# Reshaping a nanobody against CutA

The target is CutA, a periplasmic divalent cation tolerance protein from Gammaproteobacteria.

Target sequence: MTMPDSPTTARTDCLLVITTVDDRTLADDLAQELVEQRLAACVHILGAGRSVYRWQEEVEDAEEHTLLIKTSAPSYDSLQDWLAQRHPYETPELIALPITQGLPDYLDWIRQCTR

Starting nanobody: QVQLQESGGGLVQAGGSLRLSCAASEHNSNIFKVGWFRQAPGKEREFVAAIDVGGTTTYYADSVKGRFTISRDNAKRTQYLQMSSLKPEDTAVYYCAARRKRRSPPVKPEWDYWGQGTQVTVSS

Predicted structure:
């Protein structure tokens, strides 16, 4: 019997997607709609934070709200398109990180919510 | 060049209703947010309401929440401000405004296009 690959090299079909917006009301509405549209299982909103970035040769900063979005790989393309249409930036932070391991019941819940 | 044209202003009695309209002269897919501001004589211009073009998120000043409703018809590039339960304090010139998407997080909010304004007068 062959042992499966180590958990540290495996990837689930679940994703953590990160995006930032500059308005709390928009963050709240995006979070609500993502769940209602079944594009995400849940969205965790981090309070206002400070972003530091380079813009046109200057280092600047801004207040932003971070959305931590749990979804499944089959939903990602739809999620990305949906968010890009509604995002206030032309080139938004919108990145996906693979979830390599997680509590099996929680991962199943993510899959069920994004069907 | 986007040009904004307001209409629907006028004189109305307290407690009454009025609907303002604002149409854009041409399509601009970079417009993200549209809204209304007002300026009473001797006062600074103040925010009234806004709506996102790409979604359904709406924003209201506390002074009008529950009385005013903003909406948008994307096909006509027109936003509307339905004003109800009007008070004499709502008397002002009302300006339509639009805001473009930014390439990066904005340092501060800016509104890029403005209409010429329409007078709303609420009599006692």

The starting nanobody has no reliable predicted placement on CutA, so its contacts are unknown. All structures and binding verdicts here come from computation, not experiment. Each mutant is compared with the working design, the best so far, which is initially the starting nanobody. Numbering runs sequentially along each chain, without an antibody scheme.

## 1. Tyr59→Asn, Arg103→Glu

This mutant removes a ring from the binder's CDR2 loop and reverses a charge in CDR3. By the model, it is less likely to bind. Its placement remains uncertain, and both mutations are dropped.

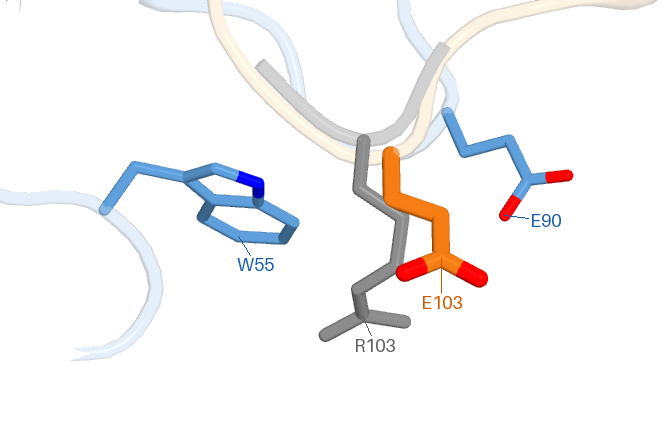
Arg103→Glu, with the old side chain gray, the new one orange, and target Trp55 and Glu90 blue. These views use one predicted model apiece and draw its polar contacts as dashes; the text goes by what most predictions agree on, which may be fewer bonds.

## 2. Arg102→Ser, Pro106→Leu

CDR3 gives up a positive charge and a rigid proline. Binding is predicted to be less likely, with no dependable structure to show why. The starting design stays.

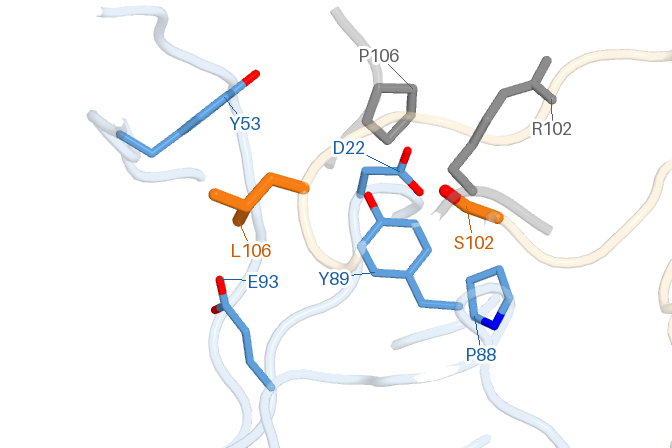
Arg102→Ser and Pro106→Leu with target Asp22, Tyr53, Pro88, Tyr89 and Glu93.

## 3. Tyr59→Met, Val107→Lys

A flexible side chain replaces the CDR2 ring, and CDR3 gains a positive charge. The model finds this mutant less likely to bind and cannot place it reliably. Neither mutation is kept.

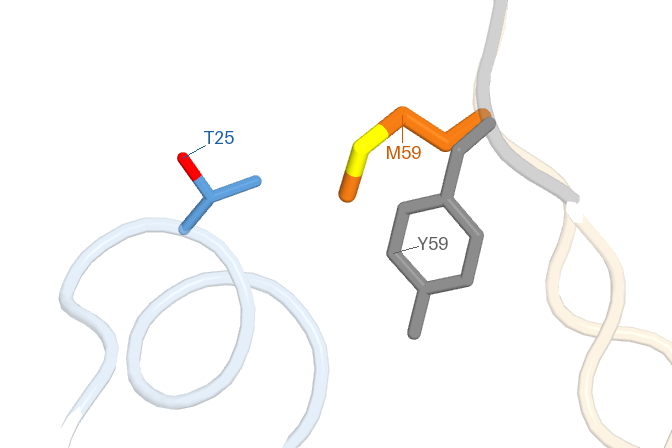
Tyr59→Met near target Thr25, with the old binder overlaid on the new pose.

## 4. Arg102→Tyr, Pro105→Met, Val107→Arg

These mutations move a positive charge along CDR3, add an aromatic ring and remove a proline. The modelled chance of binding falls, again without trustworthy contacts, so the set is discarded.

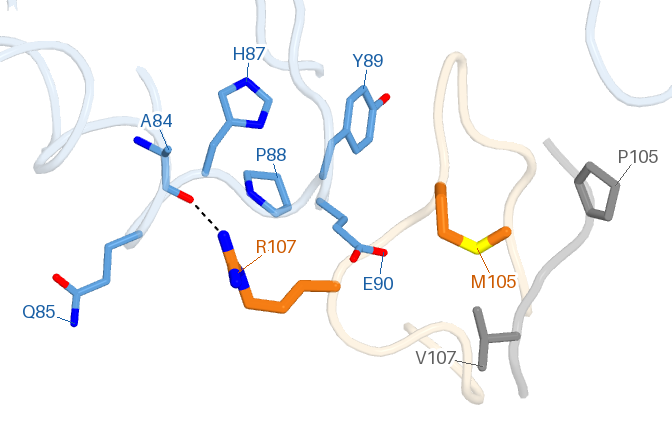
Pro105→Met and Val107→Arg near target Ala84, Gln85 and His87 through Glu90, with the old binder overlaid on the new pose.

## 5. Thr57→Arg, Val107→Leu

CDR2 receives a long, charged side chain and CDR3 a larger hydrophobic one. This mutant is computed to be less likely to bind. It finds no clear site and is set aside.

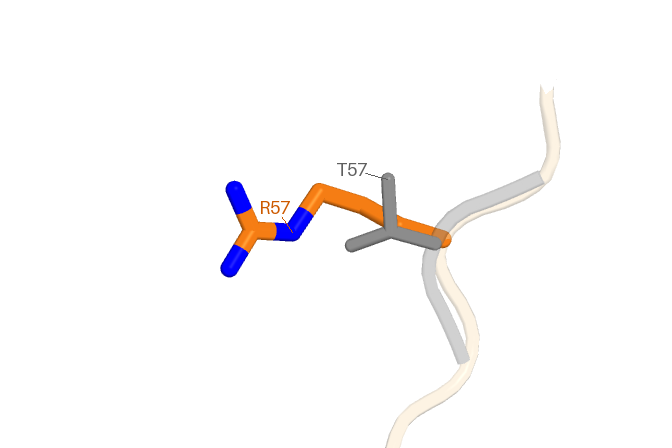
Thr57→Arg, with the old binder overlaid on the new pose and no target residue near enough to draw.

## 6. Phe32→Leu, Gly54→Asn, Arg102→Lys

CDR1 loses a ring, CDR2 loses a flexible glycine, and CDR3 exchanges basic residues. Binding becomes less likely, by the model. The uncertain placement offers no explanation, and the working design stands.

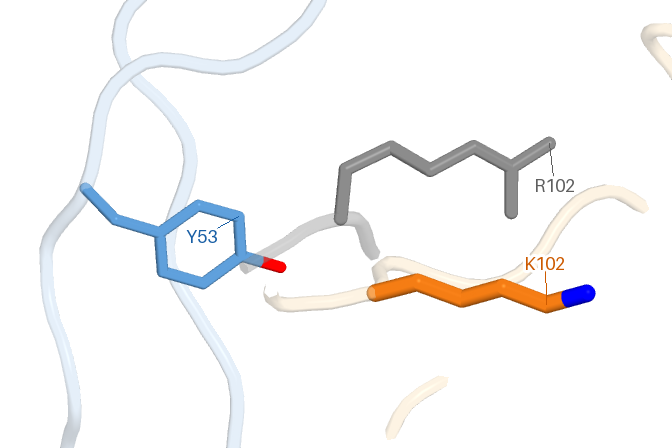
Arg102→Lys near target Tyr53, with the old binder overlaid on the new pose.

## 7. Thr57→Lys, Ser104→Ile, Pro105→Ala

A positive charge enters CDR2, while CDR3 sheds a hydroxyl and a proline. The model rates the mutant less likely to bind and leaves its position unresolved. Nothing carries forward.

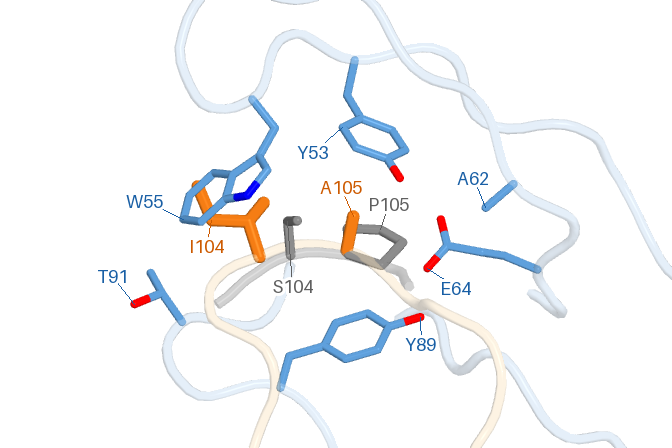
Ser104→Ile and Pro105→Ala with target Tyr53, Trp55, Ala62, Glu64, Tyr89 and Thr91.

## 8. Arg99→Leu, Arg102→Asn

Both mutations remove positive charge from CDR3. The predicted likelihood of binding drops, with no credible interface to interpret, so both arginines stay.

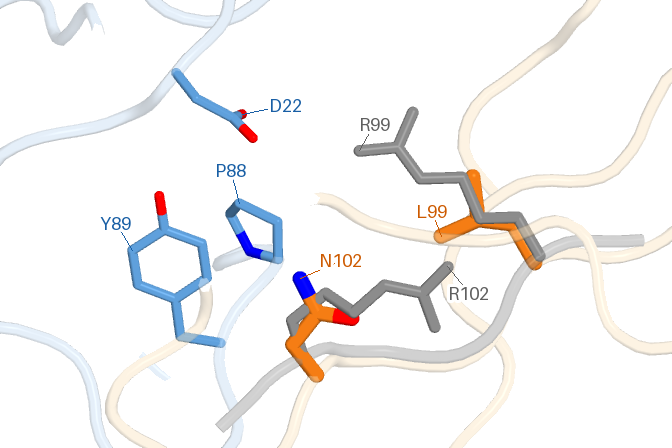
Arg99→Leu and Arg102→Asn with target Asp22, Pro88 and Tyr89.

## 9. Thr57→Phe, Pro106→Ser

CDR2 gains an aromatic ring, and a CDR3 proline becomes small and polar. Neither old residue has known contacts. By the model, this mutant is more likely to bind, and it becomes the working design.

An interface now emerges. Binder Phe57 rests against target Asp29, Leu30, Glu33 and Trp82, a helical surface where leucine and tryptophan offer nonpolar packing. Binder Ser106 hydrogen-bonds to target Glu60 and, through its backbone, to target Tyr53. Serine supplies a hydroxyl and a backbone NH, both absent from proline. Each mutation plausibly anchors its loop, but their contributions cannot be separated.

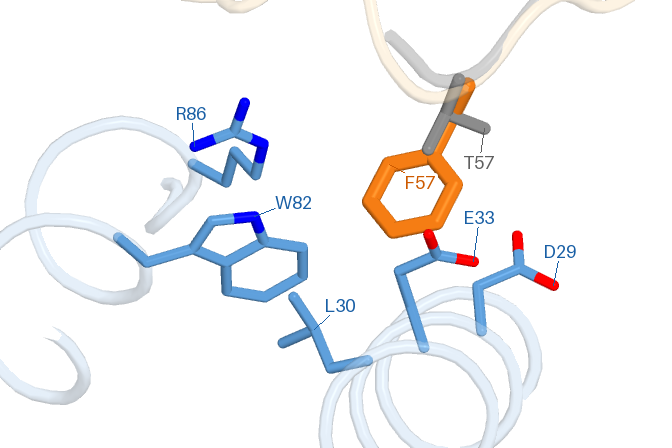
Thr57→Phe with target Asp29, Leu30, Glu33, Trp82 and Arg86, with the old binder overlaid on the new pose.

## 10. Val53→Trp, Gly54→Pro, Phe57→Ile

In CDR2, Val53 grazes target Gln85, the Gly54 backbone hydrogen-bonds to target Arg86, and Phe57 covers the helical patch. The mutant is about as likely to bind, by the model, and is not adopted.

Binder Trp53 finds no lasting partner, Pro54 lies against target Gln85 and Arg86, and binder Ile57 retains only target Asp29 and Glu33. Elsewhere, binder Asn30 gains a hydrogen bond to target Glu90, and binder Phe32 reaches target Leu26. These gains may offset the lost ring packing.

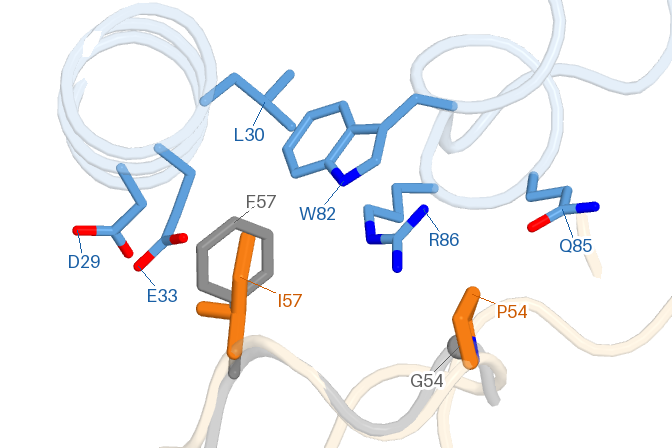
Phe57→Ile and Gly54→Pro with target Asp29, Leu30, Glu33, Trp82, Gln85 and Arg86.

## 11. Phe32→Leu, Val53→Tyr

Binder Phe32 sits against target Arg86, His87 and Pro88, while binder Val53 skims target Gln85. The modelled chance of binding is essentially unchanged, so the working design stays.

Leu32 keeps target Arg86 and Pro88, suggesting that leucine can do much of the ring's job. The new tyrosine still only brushes target Gln85. Binder Pro105 trades target Glu64 for Ala62, and binder Ser106 loses its backbone bond to target Tyr53.

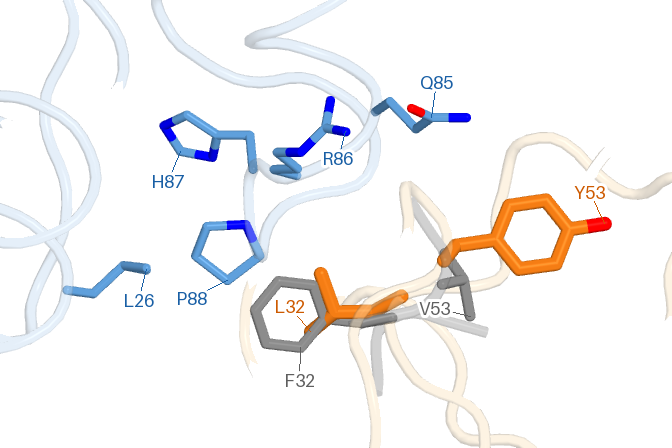
Phe32→Leu and Val53→Tyr with target Leu26 and Gln85 through Pro88.

## 12. Val53→Leu, Phe57→Tyr, Ser104→Leu

Binder Val53 lies at the interface's edge, Phe57 occupies the helical patch, and Ser104 touches target Trp55 while hydrogen-bonding to target Glu60. The model judges this mutant far less likely to bind, and it is rejected.

The nanobody no longer has a reliable placement. A hydroxyl pushed into the nonpolar patch or the loss of serine's hydrogen bond could contribute, but neither is tested alone.

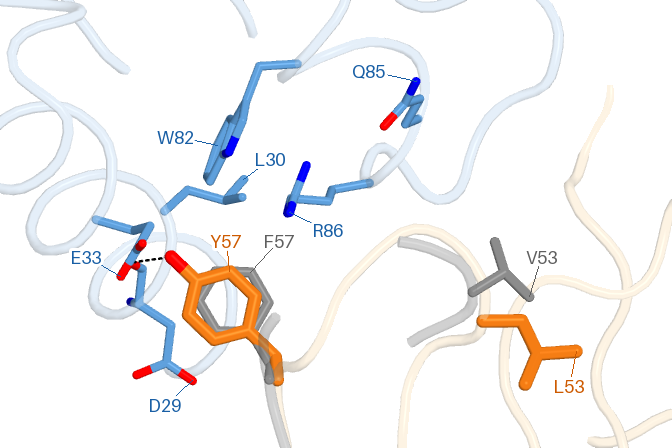
Phe57→Tyr and Val53→Leu with target Asp29, Leu30, Glu33, Trp82, Gln85 and Arg86.

## 13. Phe32→His, Thr56→Gln

Binder Phe32 contacts target Arg86 through Pro88, and binder Thr56 touches target Glu33 and hydrogen-bonds to target Arg86. Binding is predicted to be far less likely, so neither mutation stays.

The placement again becomes uncertain. Histidine may be too polar here, or glutamine too long to reproduce threonine's bond.

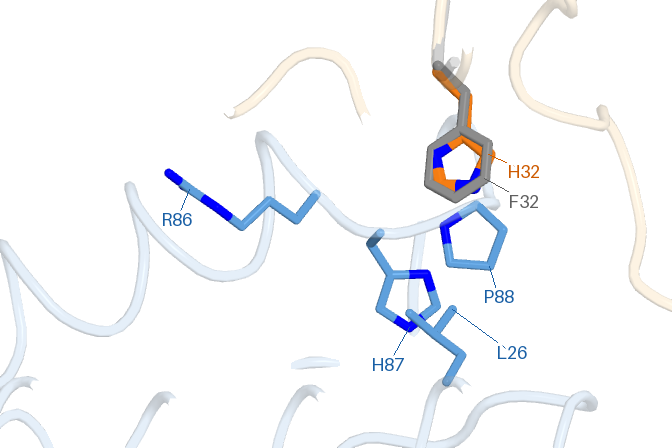
Phe32→His with target Leu26, Arg86, His87 and Pro88.

## 14. Lys33→Leu, Arg103→Lys

Binder Lys33 in CDR1 has no persistent target contact, whereas Arg103 lies against target Trp55 and Glu90. The mutant is more likely to bind, according to the model, and both mutations join the working design.

Leu33 also lacks a steady partner, Lys103 keeps arginine's neighbours, and binder Pro105 adds contact with target Ala62. These small differences do not clearly explain the gain.

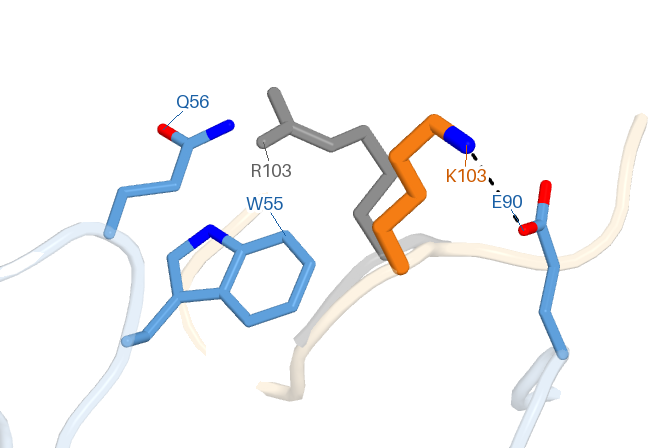
Arg103→Lys with target Trp55, Gln56 and Glu90.

## 15. Asn30→His, Phe57→Arg

Binder Asn30 touches target Glu90, and binder Phe57 spans target Asp29, Leu30, Glu33 and Trp82. The computed likelihood of binding declines, and the mutant is dropped.

His30 preserves the contact with target Glu90. Arg57 forms a salt bridge with target Glu33, but leaves Leu30 and Trp82 and approaches the target's positive Arg86. Binder Thr56 also loses its contacts. Repulsion and lost packing probably outweigh the new charge pair.

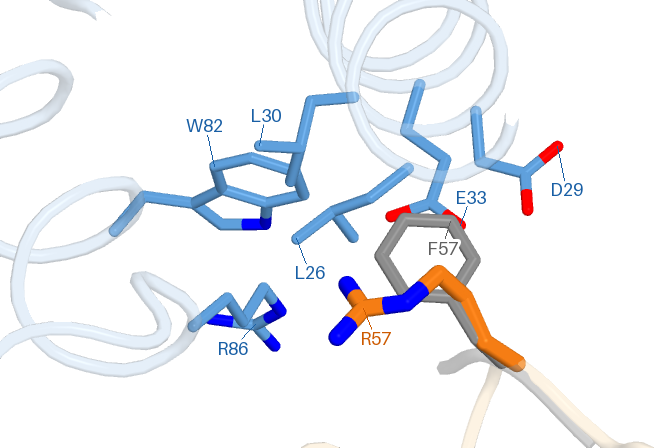
Phe57→Arg with target Leu26, Asp29, Leu30, Glu33, Trp82 and Arg86.

## 16. Tyr59→Ser, Ser106→Leu

Binder Tyr59 lightly brushes target Leu26 and Asp29, while binder Ser106 hydrogen-bonds to target Tyr53 and Glu60. By the model, this pair makes binding far less likely, and it is discarded.

Ser59 makes no stable contact. Leu106 lies against target Tyr53, Trp55 and Glu60 without serine's hydrogen bonds. Nonpolar bulk seems a poor substitute here, although removing Tyr59 may also matter.

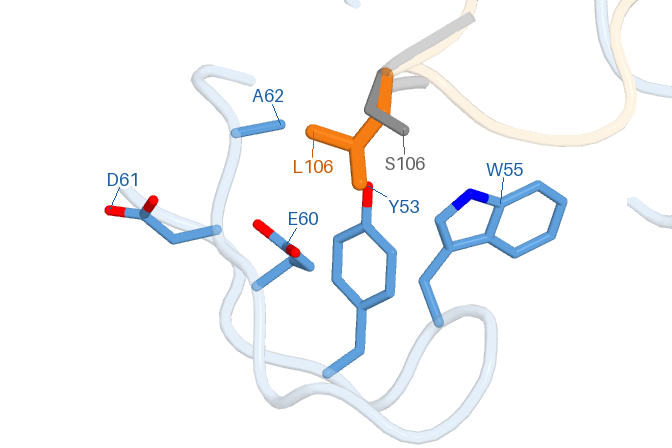
Ser106→Leu with target Tyr53, Trp55 and Glu60 through Ala62.

## 17. Phe32→Ile, Lys103→Ser

In the working design, Phe32 meets target Leu26, Arg86, His87 and Pro88, and binder Lys103 meets target Trp55 and Glu90. The mutant comes out less likely to bind in the model and is not kept.

Ile32 reaches only target Pro88, and Ser103 only target Trp55. Binder Asn30 and Pro105 lose target Glu90 and Ala62, respectively. The shorter side chains probably leave the surface less well covered.

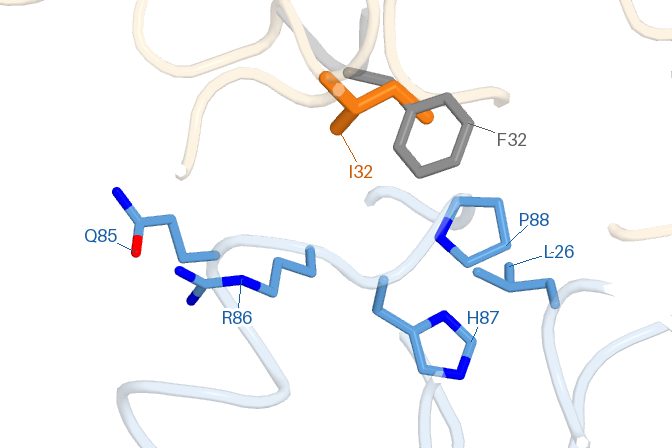
Phe32→Ile with target Leu26 and Gln85 through Pro88.

## 18. Phe32→Tyr, Asp52→Thr, Ser106→Asp

Binder Phe32 covers the patch around target Pro88, binder Asp52 forms a salt bridge with target Arg86, and binder Ser106 bonds to target Tyr53 and Glu60. Binding becomes far less likely, by the model, and the working design stands.

No trustworthy placement survives. Asp106 might repel target Glu60, but the added hydroxyl at binder position 32 and the removed salt bridge could also contribute.

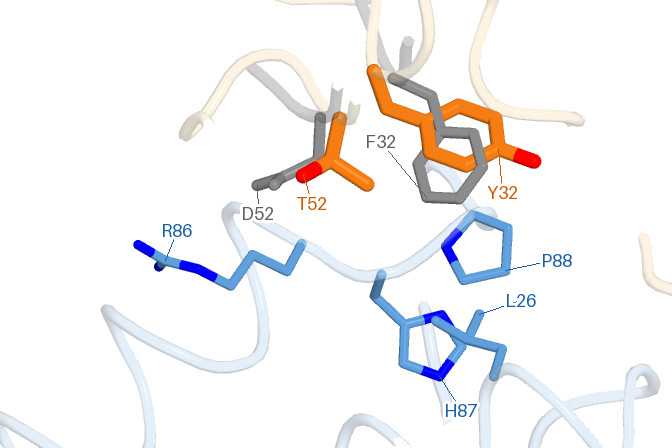
Phe32→Tyr and Asp52→Thr with target Leu26, Arg86, His87 and Pro88.

## 19. Ser29→Asp, Gly54→Ala, Arg99→Gln

Binder Ser29 and Arg99 have no consistent target partners, while the Gly54 backbone hydrogen-bonds to target Arg86. The model finds this mutant more likely to bind, and all three mutations are adopted.

Ala54 nestles against target Gln85 and Arg86 in place of that bond, and binder Asp52 loses its salt bridge. Binder Asp29 and Gln99 make no steady contacts. The added packing may help, as may a less positive binder facing an acidic site, but neither effect is isolated.

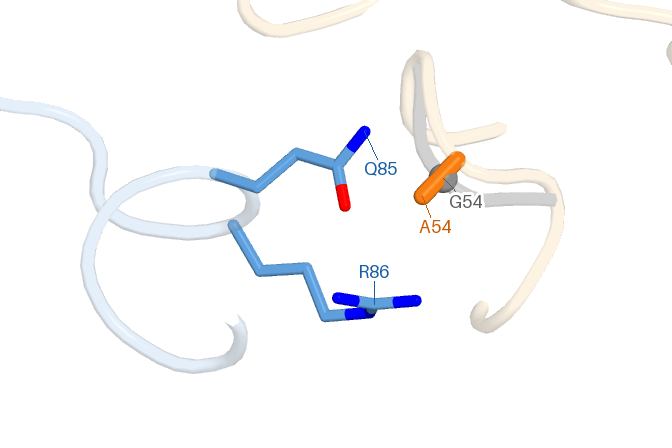
Gly54→Ala with target Gln85 and Arg86.

## The resulting design and what CutA wants

Mutant 19 is the best overall, carrying Ser29→Asp, Lys33→Leu, Gly54→Ala, Thr57→Phe, Arg99→Gln, Arg103→Lys and Pro106→Ser. By the model, it is far more likely to bind than the start, with moderate confidence in its interface.

Final sequence: QVQLQESGGGLVQAGGSLRLSCAASEHNDNIFLVGWFRQAPGKEREFVAAIDVAGTFTYYADSVKGRFTISRDNAKRTQYLQMSSLKPEDTAVYYCAAQRKRKSPSVKPEWDYWGQGTQVTVSS

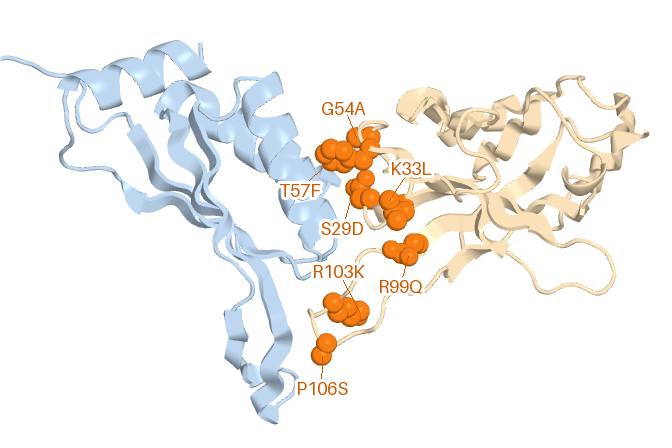
The final complex, with the target pale blue, the binder pale orange, and side chains that differ from the start as orange spheres.

On the target's helical side, the predictions favor nonpolar packing: phenylalanine at binder position 57 against target Leu30 and Trp82, and phenylalanine or perhaps leucine at binder position 32 against target Arg86 and Pro88. Isoleucine at binder position 57 is tolerated in one combination. Compact binder residues Ala54 and Thr56 meet target Arg86 through packing and a hydrogen bond, respectively.

In CDR3, the favored design pairs binder Arg100 with target Glu90 and binder Arg102 with target Asp22, while the Arg102 backbone bonds to the backbone of target Pro88 and Glu90. Binder Lys101 lies along that same loop, and Lys103 reaches target Trp55 and Glu90. Binder Ser104, Pro105 and Ser106 follow the target's strands, where a small, neutral hydrogen-bond donor at position 106 appears to suit target Tyr53 and Glu60.

Because every mutant combines changes, the cautions are inferences. The predictions favor avoiding positive charge at binder position 57, polar rings at 32 or 57, shortening 32 and 103 together, and bulky or acidic side chains at 106.